Client: The target is a NUDIX domain-containing protein from Flavobacteriaceae, possibly a single domain: MQTKKYIRKSKLLAIKDSDILVLEKNKNSKRYVLAGGFLKKGESPEQALVREVQEETGVNLIAGDVKYYSSSMIIGKKKEEIRYYYLLLNNNLEFSNMEPQNFKSVKWVKWTKAMKYLNKHDKNTVERFYNHKI

The starting design is a 94-residue minibinder: EIEALIEILREFLKKIIPEADDDNFEVELQVTHDLETDKHYIKVILRYNGKEITYARIIYPLNDGNVDKAREILEEVVKEFRKYNEKYKKEFKK

The predicted pose of the binder on its target:
């Protein structure tokens, strides 16, 4: 009778000082997302992250490139949503737009400006990182 | 590792949800890795209609980590949820 919303996503919080890596969606209204996406059946959150980052940006993350940062797991009668966030710090990797059908650009944006266009979950995670909040 | 613990906590929190009388009640588990101390903080957030009511916090890794210690933390999370759920019903059901 009720349809339960089920989401499992893995996302990259790539940091360069005050800049974060965002992908601008190919939509009429300006929207940013962090690199990443849904987990496939049988994937670990790290496996999904590596696959999605390669598909979206061409970067091949390896063991030791990222560090687990945060997760948000929301459970209610009508939904179950899990988002895993991994940090990429102090990198010289060059990210490209490998999915121009989905994204207008892949770019570094100052976090305070980027937050205007992120969804509430990504915004919360970015804010906690830069404000050093638990 | 932390991903496995998150899965255990997910299964546990799913048991709590049937105790709520309202479709709008949600529980969020938010884990944050404090890079300076290399500890993880687990925040259990209770929400109604998307609005945060209260939260509880647990520090990971657990002292003398083993199965019994992990179980103790989960039992503490249940106690905190039930305490706040009872408080919520008292404060917002009027």
């Amino acid at each position: 009778m009720q349809t339960k919303k089920y989401i499992r996503k893995s996302k990259l919080l790539a940091i360069k000082d005050s800049d974060i890596l965002v992908l601008e969606k190919n939509k009429n209204s300006k929207r940013y997302v962090l690199a990443g996406g849904f987990l496939k059946k049988g994937e670990s959150p790290e496996q999904a992250l590596v696959r999605e980052v390669q598909e979206e940006t061409g970067v091949n993350l390896i063991a030791g490139d990222v560090k687990y940062y945060s997760s948000s797991m929301i459970i209610g009668k009508k939904k179950e949503e899990i988002r895993y966030y991994y940090l990429l710090l102090n990198n010289n990797l060059e990210f490209s737009n490998m999915e121009p059908q989905n994204f207008k650009s892949v770019k570094w944006v100052k976090w305070t400006k980027a937050m205007k266009y992120l969804n509430k979950h990504d915004k919360n995670t970015v804010e906690r990182f830069y404000n050093h909040k638990i | 590792e932390i991903e496995a613990l998150i899965e255990i906590l997910r299964e546990f929190l799913k048991k709590i949800i049937p105790e709520a009388d309202d479709d709008n009640f949600e529980v969020e588990l938010q884990v944050t890795h404090d890079l300076e101390t290399d500890k993880h903080y687990i925040k259990v957030i209770l929400r109604y209609n998307g609005k945060e009511i209260t939260y509880a916090r647990i520090i990971y890794p657990l002292n003398d980590g083993n199965v019994d210690k992990a179980r103790e933390i989960l039992e503490e999370v249940v106690k905190e949820f039930r305490k706040y759920n009872e408080k919520y019903k008292k404060e917002f059901k009027k």

Where do they meet?

Consultant: The binder's first strand pairs with the target's strand from Lys67 to Ile75. Its first helix lies over the target's Met73 and Ile75, near Glu80. The target's Lys77, Lys78 and Lys79 flank one end of the site, and Arg128 and Ile134 the other. All structures and binding changes here are computed, not measured. Each trial is compared with the parent, the best design so far.

Client: Do V27I and H33V hurt or help binding?

Consultant: They are predicted to help, and both carry forward. On the binder's strand, Ile27 keeps the backbone bond to the target's Ile75. Val33 gives up histidine's contact with the target's Lys67 and hydrogen bond to Tyr68, but still lies against Tyr68 and Tyr69. Valine suits strands and aromatic neighbours, though neither mutation can be credited alone.

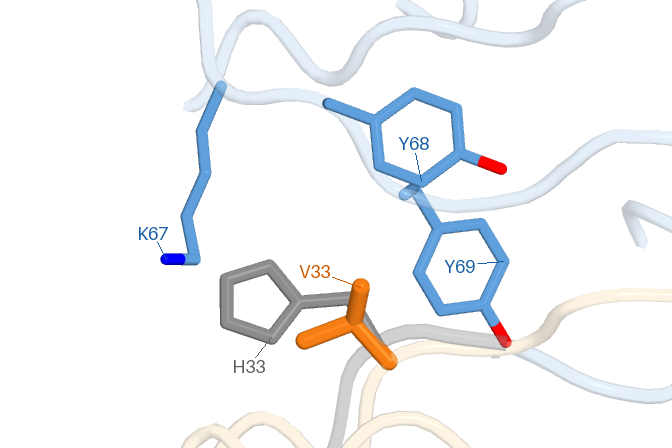
H33V beside the target's Lys67, Tyr68 and Tyr69, with the old side chain gray, the new one orange and target residues blue. These views use one predicted model apiece and draw its polar contacts as dashes; only those that persist from model to model count as bonds in the text.

Client: Do K14M and I27V bring stronger binding?

Consultant: No, predicted binding weakens. On the binder's helix, Met14 still touches the target's Ile75 but cannot form lysine's salt bridge with Glu80. Val27 keeps its backbone bond while undoing an earlier mutation. Either could be responsible.

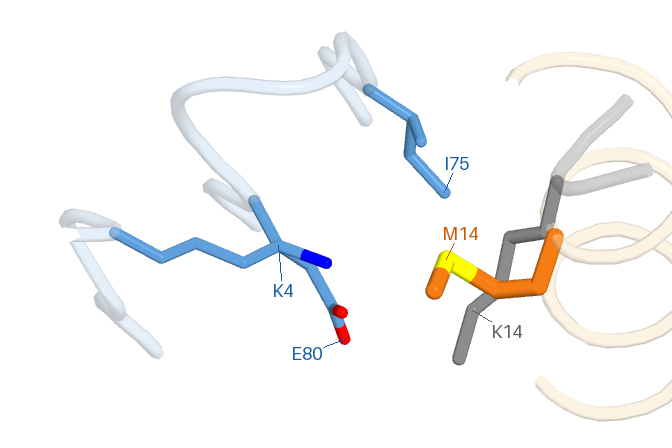
K14M with the target's Lys4, Ile75 and Glu80.

Client: How does a variant with R10E, I17V and T32V bind?

Consultant: More weakly than the parent, by prediction. The binder's Glu10 gains a salt bridge with the target's Arg8 but now faces Glu80 with a like charge, a plausible cost. Val17 touches more of the target around Gly76, while Val32 trades a hydrogen bond to the target's Arg128 for packing.

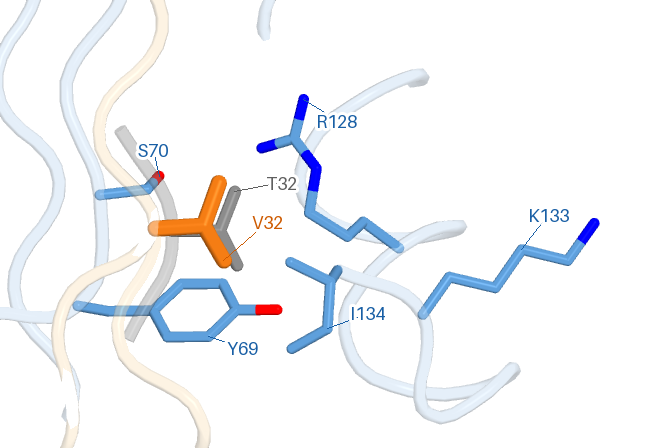
T32V with the target's Tyr69, Ser70, Arg128 and Ile134.

Client: Which direction does binding move with I6L, R10E and D22K?

Consultant: Sharply downward in the prediction. The binder's Leu6 reaches the target's Tyr84, but position 10 loses both Met73 and Glu80, and the helix loses other contacts with Ile75 and Gly76. Lys22, in a binder loop, only grazes the target. The helix seems less well seated.

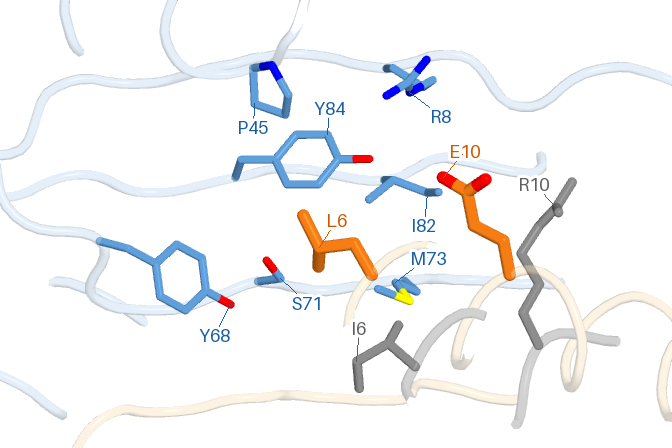
R10E and I6L with the target's Arg8, Met73, Ile82 and Tyr84.

Client: Where do L13A, D22K and F25A rank against the parent?

Consultant: Below it in predicted binding. The binder's Ala13 settles against the target's Ile75, but positions 22 and 25 have little contact before or after. Removing two large hydrophobic side chains may loosen the binder itself; its Ala20 loses a backbone hydrogen bond to the target's Lys77.

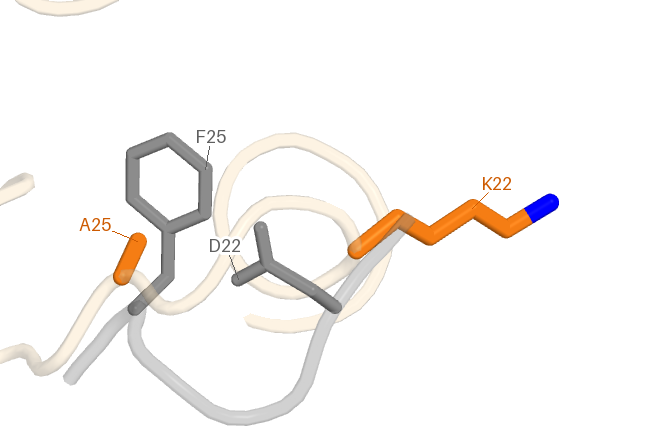
F25A and D22K, with no target residue near enough to draw.

Client: What do you predict for target engagement with D23E and F25V?

Consultant: Probably weaker engagement. The binder's Asp23 has a loop salt bridge with the target's Lys78, whereas the longer Glu23 rests against Lys77 without one. Val25 stays peripheral. Keeping a charge does not guarantee keeping its partner.

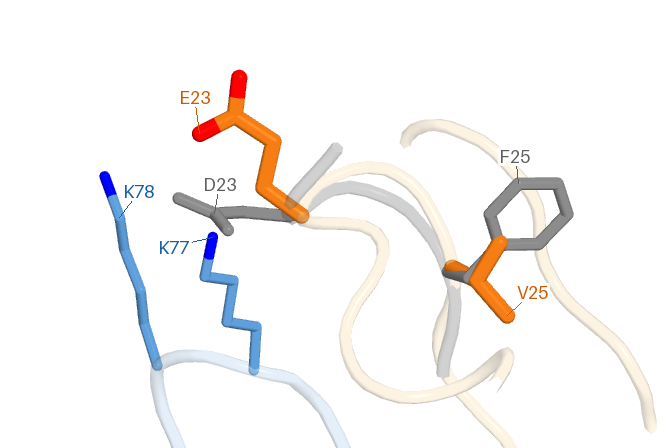
D23E and F25V near the target's Lys77 and Lys78.

Client: Do L13V and A20G help or hurt?

Consultant: They are expected to hurt. The binder's Val13 gains contact with the target's Ile75, but Gly20 loses the backbone hydrogen bond to Lys77. Glycine's flexibility may unsettle this loop.

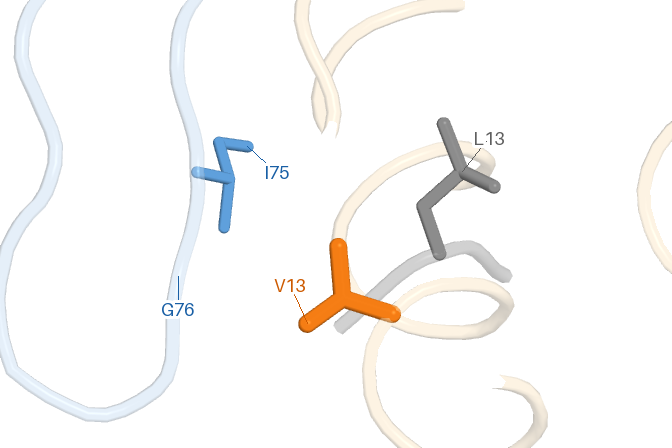
L13V beside the target's Ile75 and Gly76.

Client: Is binding stronger with R10K, Q30E and T32L?

Consultant: No, modelled binding weakens. The binder's Lys10 preserves the salt bridge with the target's Glu80, and Glu30 adds one with Arg128. However, position 30 loses its hydrogen bond to the target's Asn124, and Leu32 loses both Tyr69 packing and the hydrogen bond to Arg128. The new charge pair apparently does not compensate.

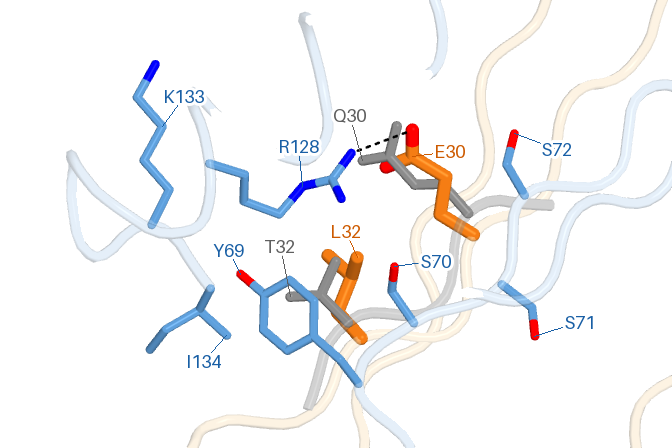
T32L and Q30E with the target's Tyr69, Ser72, Arg128 and Ile134.

Client: How does the I17P, E28Y and L29E variant compare?

Consultant: It is predicted to bind far more weakly. Proline, a poor helix residue, removes the binder's position 17 from the target's Gly76. Tyr28 replaces a hydrogen bond to the target's Ser72 with packing. Glu29 keeps its backbone pairing with the target's Met73 but loses leucine's side-chain contact, putting charge beside a hydrophobic surface.

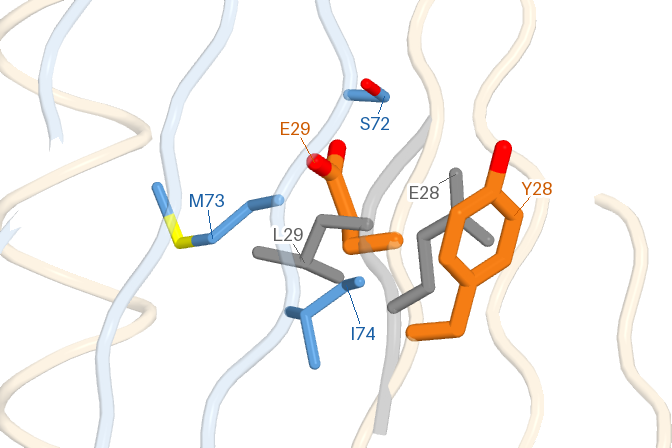
E28Y and L29E along the target's Ser72, Met73 and Ile74.

Client: Which way does binding go with L13Y, T32H and D34E?

Consultant: Steeply downward, as modelled. The binder's Tyr13 gains a hydrogen bond to the backbone of the target's Lys77, but Lys14, Ile17 and Ala20 lose contacts, perhaps displaced by the ring. His32 loses threonine's hydrogen bond to the target's Arg128, and Glu34 draws away from Ile134.

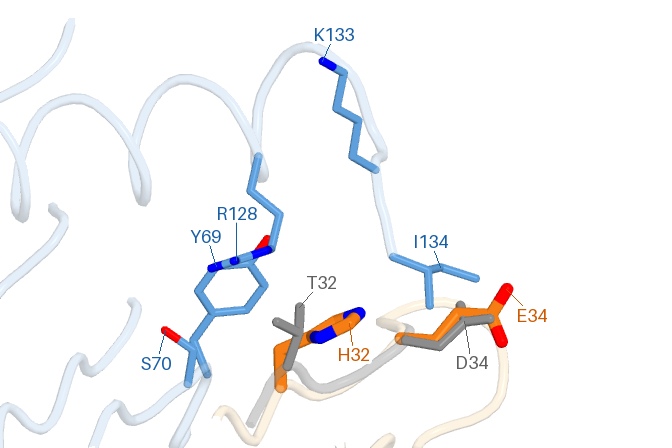
T32H and D34E with the target's Tyr69, Ser70, Arg128 and Ile134.

Client: How should D23N, E26H and L29M be ranked?

Consultant: Below the parent, by prediction. The binder's Asn23 and His26 give up salt bridges with the target's Lys78 and Lys79, while Met29 keeps leucine's contacts with Met73. Losing two acids beside a lysine-rich stretch is the likelier explanation.

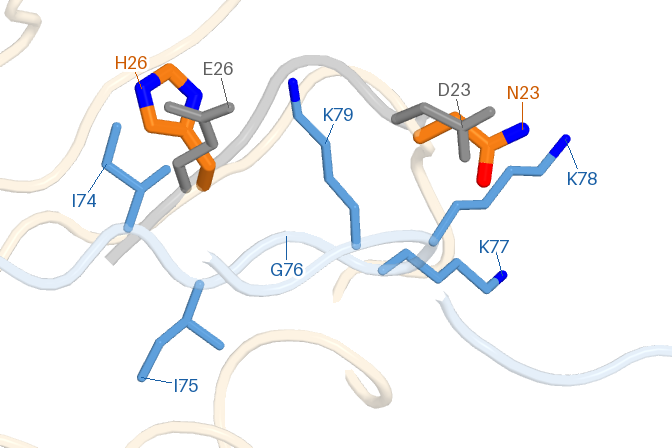
E26H and D23N with the target's Ile74, Lys78 and Lys79.

Client: What follows for engagement from P18A, V31L and T32V?

Consultant: Probably stronger engagement, so this becomes the parent. On the binder's strand, Leu31 stays against the target's Tyr68, and a backbone hydrogen bond shifts from Ser70 to Tyr68. Val32 rests on the target's Ser70 and Arg128, giving up Tyr69, Ile134 and threonine's hydrogen bond. Ala18 remains marginal but may suit the helix better than proline. T32V also appears in an earlier losing trial, so credit belongs to the combination.

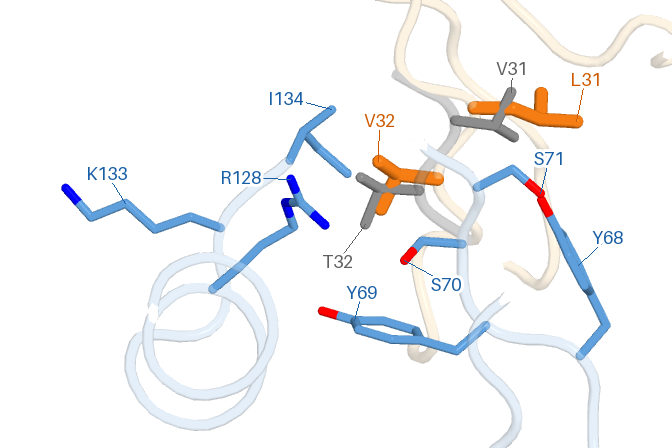
T32V and V31L with the target's Tyr68, Ser70, Ser71 and Arg128.

Client: Do R10E, L29I and E36K hurt or help?

Consultant: They hurt predicted binding. The binder's Glu10 again turns attraction to the target's Glu80 into likely repulsion. Ile29 keeps the contacts with the target's Met73, and position 36 has no lasting contact either way, so the charge reversal at 10 is the main suspect.

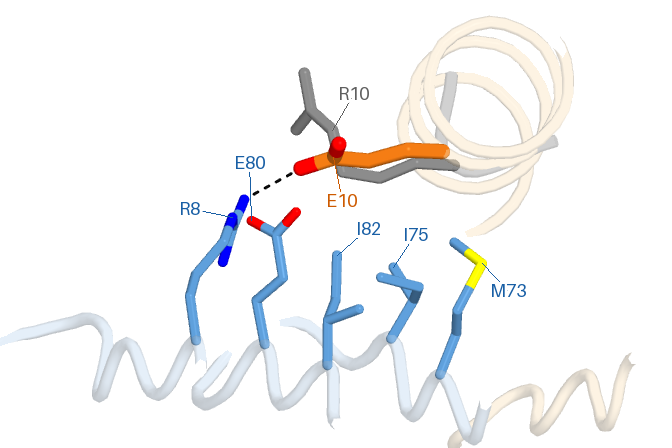
R10E with the target's Arg8, Met73 and Glu80.

Client: Do R10E, D22K and Q30L strengthen binding?

Consultant: No, predicted binding weakens greatly. The binder's Glu10 leaves the target's Met73 and Glu80 for a hydrogen bond with Tyr84, and Leu30 cannot hydrogen-bond to Arg128. Lys22 now reaches the target's Glu80, suggesting a rearrangement rather than an addition to the existing interface.

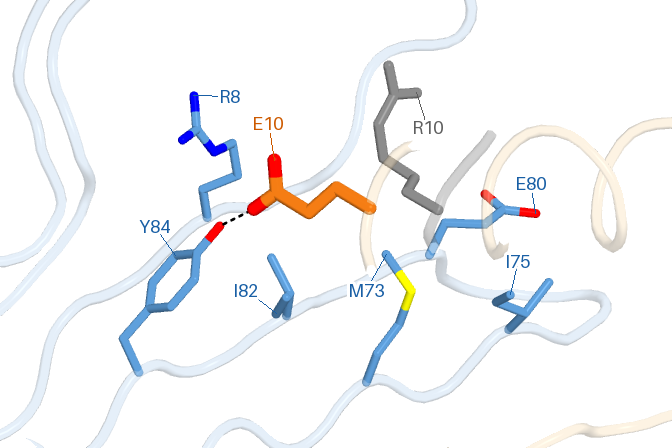
R10E with the target's Met73, Glu80 and Tyr84.

Client: How does the binder fare with E28Y, L29H and L35V?

Consultant: It binds much more weakly in the model. The binder's Leu35 spans the target's Lys67, Tyr69, Leu87 and Phe129, while the shorter valine reaches only Tyr69. Tyr28 adds contact with the target's Ser72, and His29 still touches Met73, though a polar ring may suit that spot poorly.

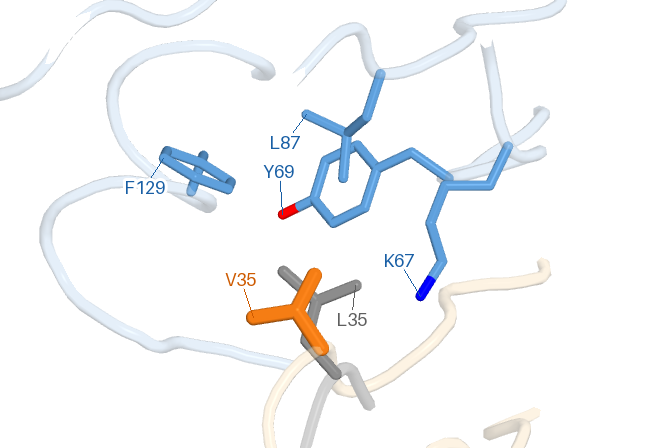
L35V with the target's Lys67, Tyr69, Leu87 and Phe129.

Client: Where does binding move with I2V, L13K and L29E?

Consultant: Far downward, by prediction. The binder's Val2 keeps contact with the target's Tyr68, but Lys13 brings charge to the hydrophobic Met73 and Ile75. Glu29 again loses side-chain contact with Met73. Both charges probably pay a price for shedding water.

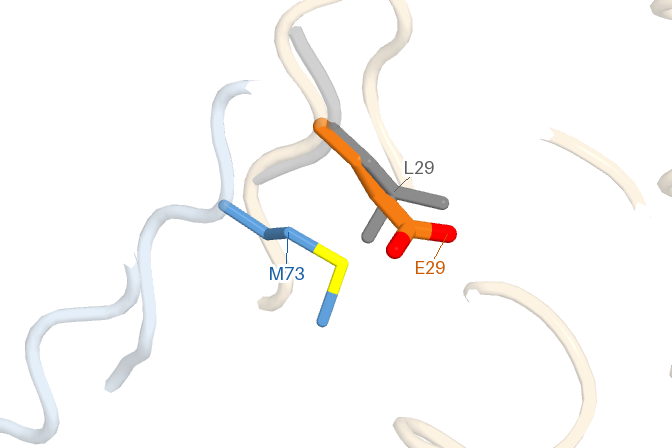
L29E beside the target's Met73.

Client: How do D22K and E26I rank?

Consultant: Below the parent in expected binding. The binder's Ile26 loses the salt bridge with the target's Lys79 and the contact with Ile74. Lys22 hardly touches the target, though it adds positive charge near Lys77. Both mutations remove acids from a basic neighbourhood.

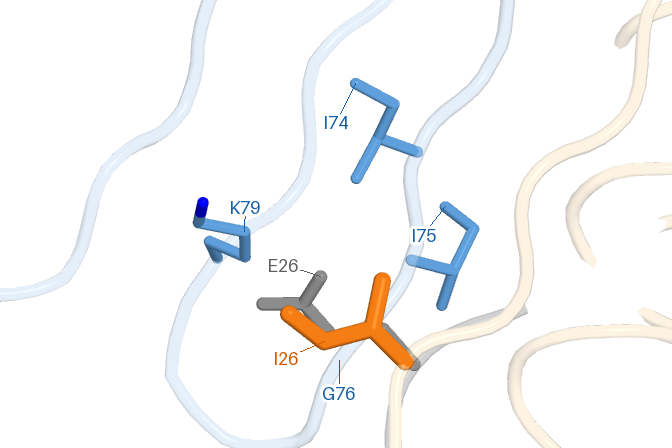
E26I with the target's Ile74 and Lys79.

Client: What is the consequence of I17V and L29Y for engagement?

Consultant: Probably much weaker engagement. The binder's Val17 keeps the target's Ile75 and Gly76 but loses Lys77, as do Ala20's backbone bond and Asp23's packing, although new salt bridges form there. Tyr29 retains the contacts with the target's Met73. Its bulk may be a problem, but the contacts do not explain so large a drop.

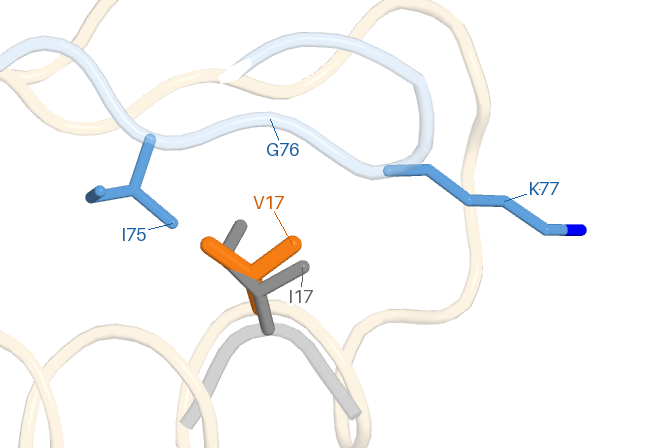
I17V with the target's Ile75, Gly76 and Lys77.

Client: Which design is best overall?

Consultant: The one carrying P18A, V27I, V31L, T32V and H33V. It is predicted to bind far better than the start, with a confidently modelled interface. Its sequence is: EIEALIEILREFLKKIIAEADDDNFEIELQLVVDLETDKHYIKVILRYNGKEITYARIIYPLNDGNVDKAREILEEVVKEFRKYNEKYKKEFKK

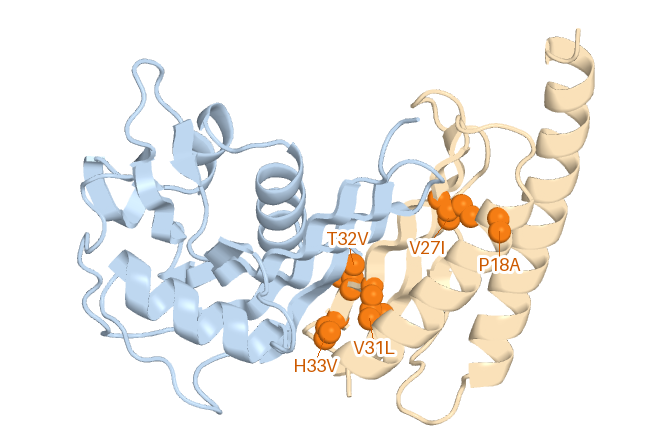
The final complex, with the target pale blue, the binder pale orange and side chains that differ from the start as orange spheres.

Client: What does this target want from a binder?

Consultant: The predictions favor a strand whose positions 27, 29, 31 and 33 pair with the backbone of the target's Ile75, Met73, Ser71 and Tyr69. They favor aliphatic side chains there: Ile27, Leu29, Leu31 and Val33, with Val32 alongside and Leu35 reaching the target's Leu87 and Phe129. On the binder's helix, Ile6, Leu13 and Ile17 cover the hydrophobic surface around the target's Met73, Ile75 and Ile82.

Around that core, they favor the binder's Arg10 facing the target's Glu80, acids at 23 and 26 near Lys77 to Lys79, and Gln30 hydrogen-bonding to Arg128. They disfavor glutamate at binder position 10, lysine at 22, a shorter side chain at 35, and especially charged or aromatic residues at 13 and 29. Every trial changes several residues together, so these preferences remain inferences.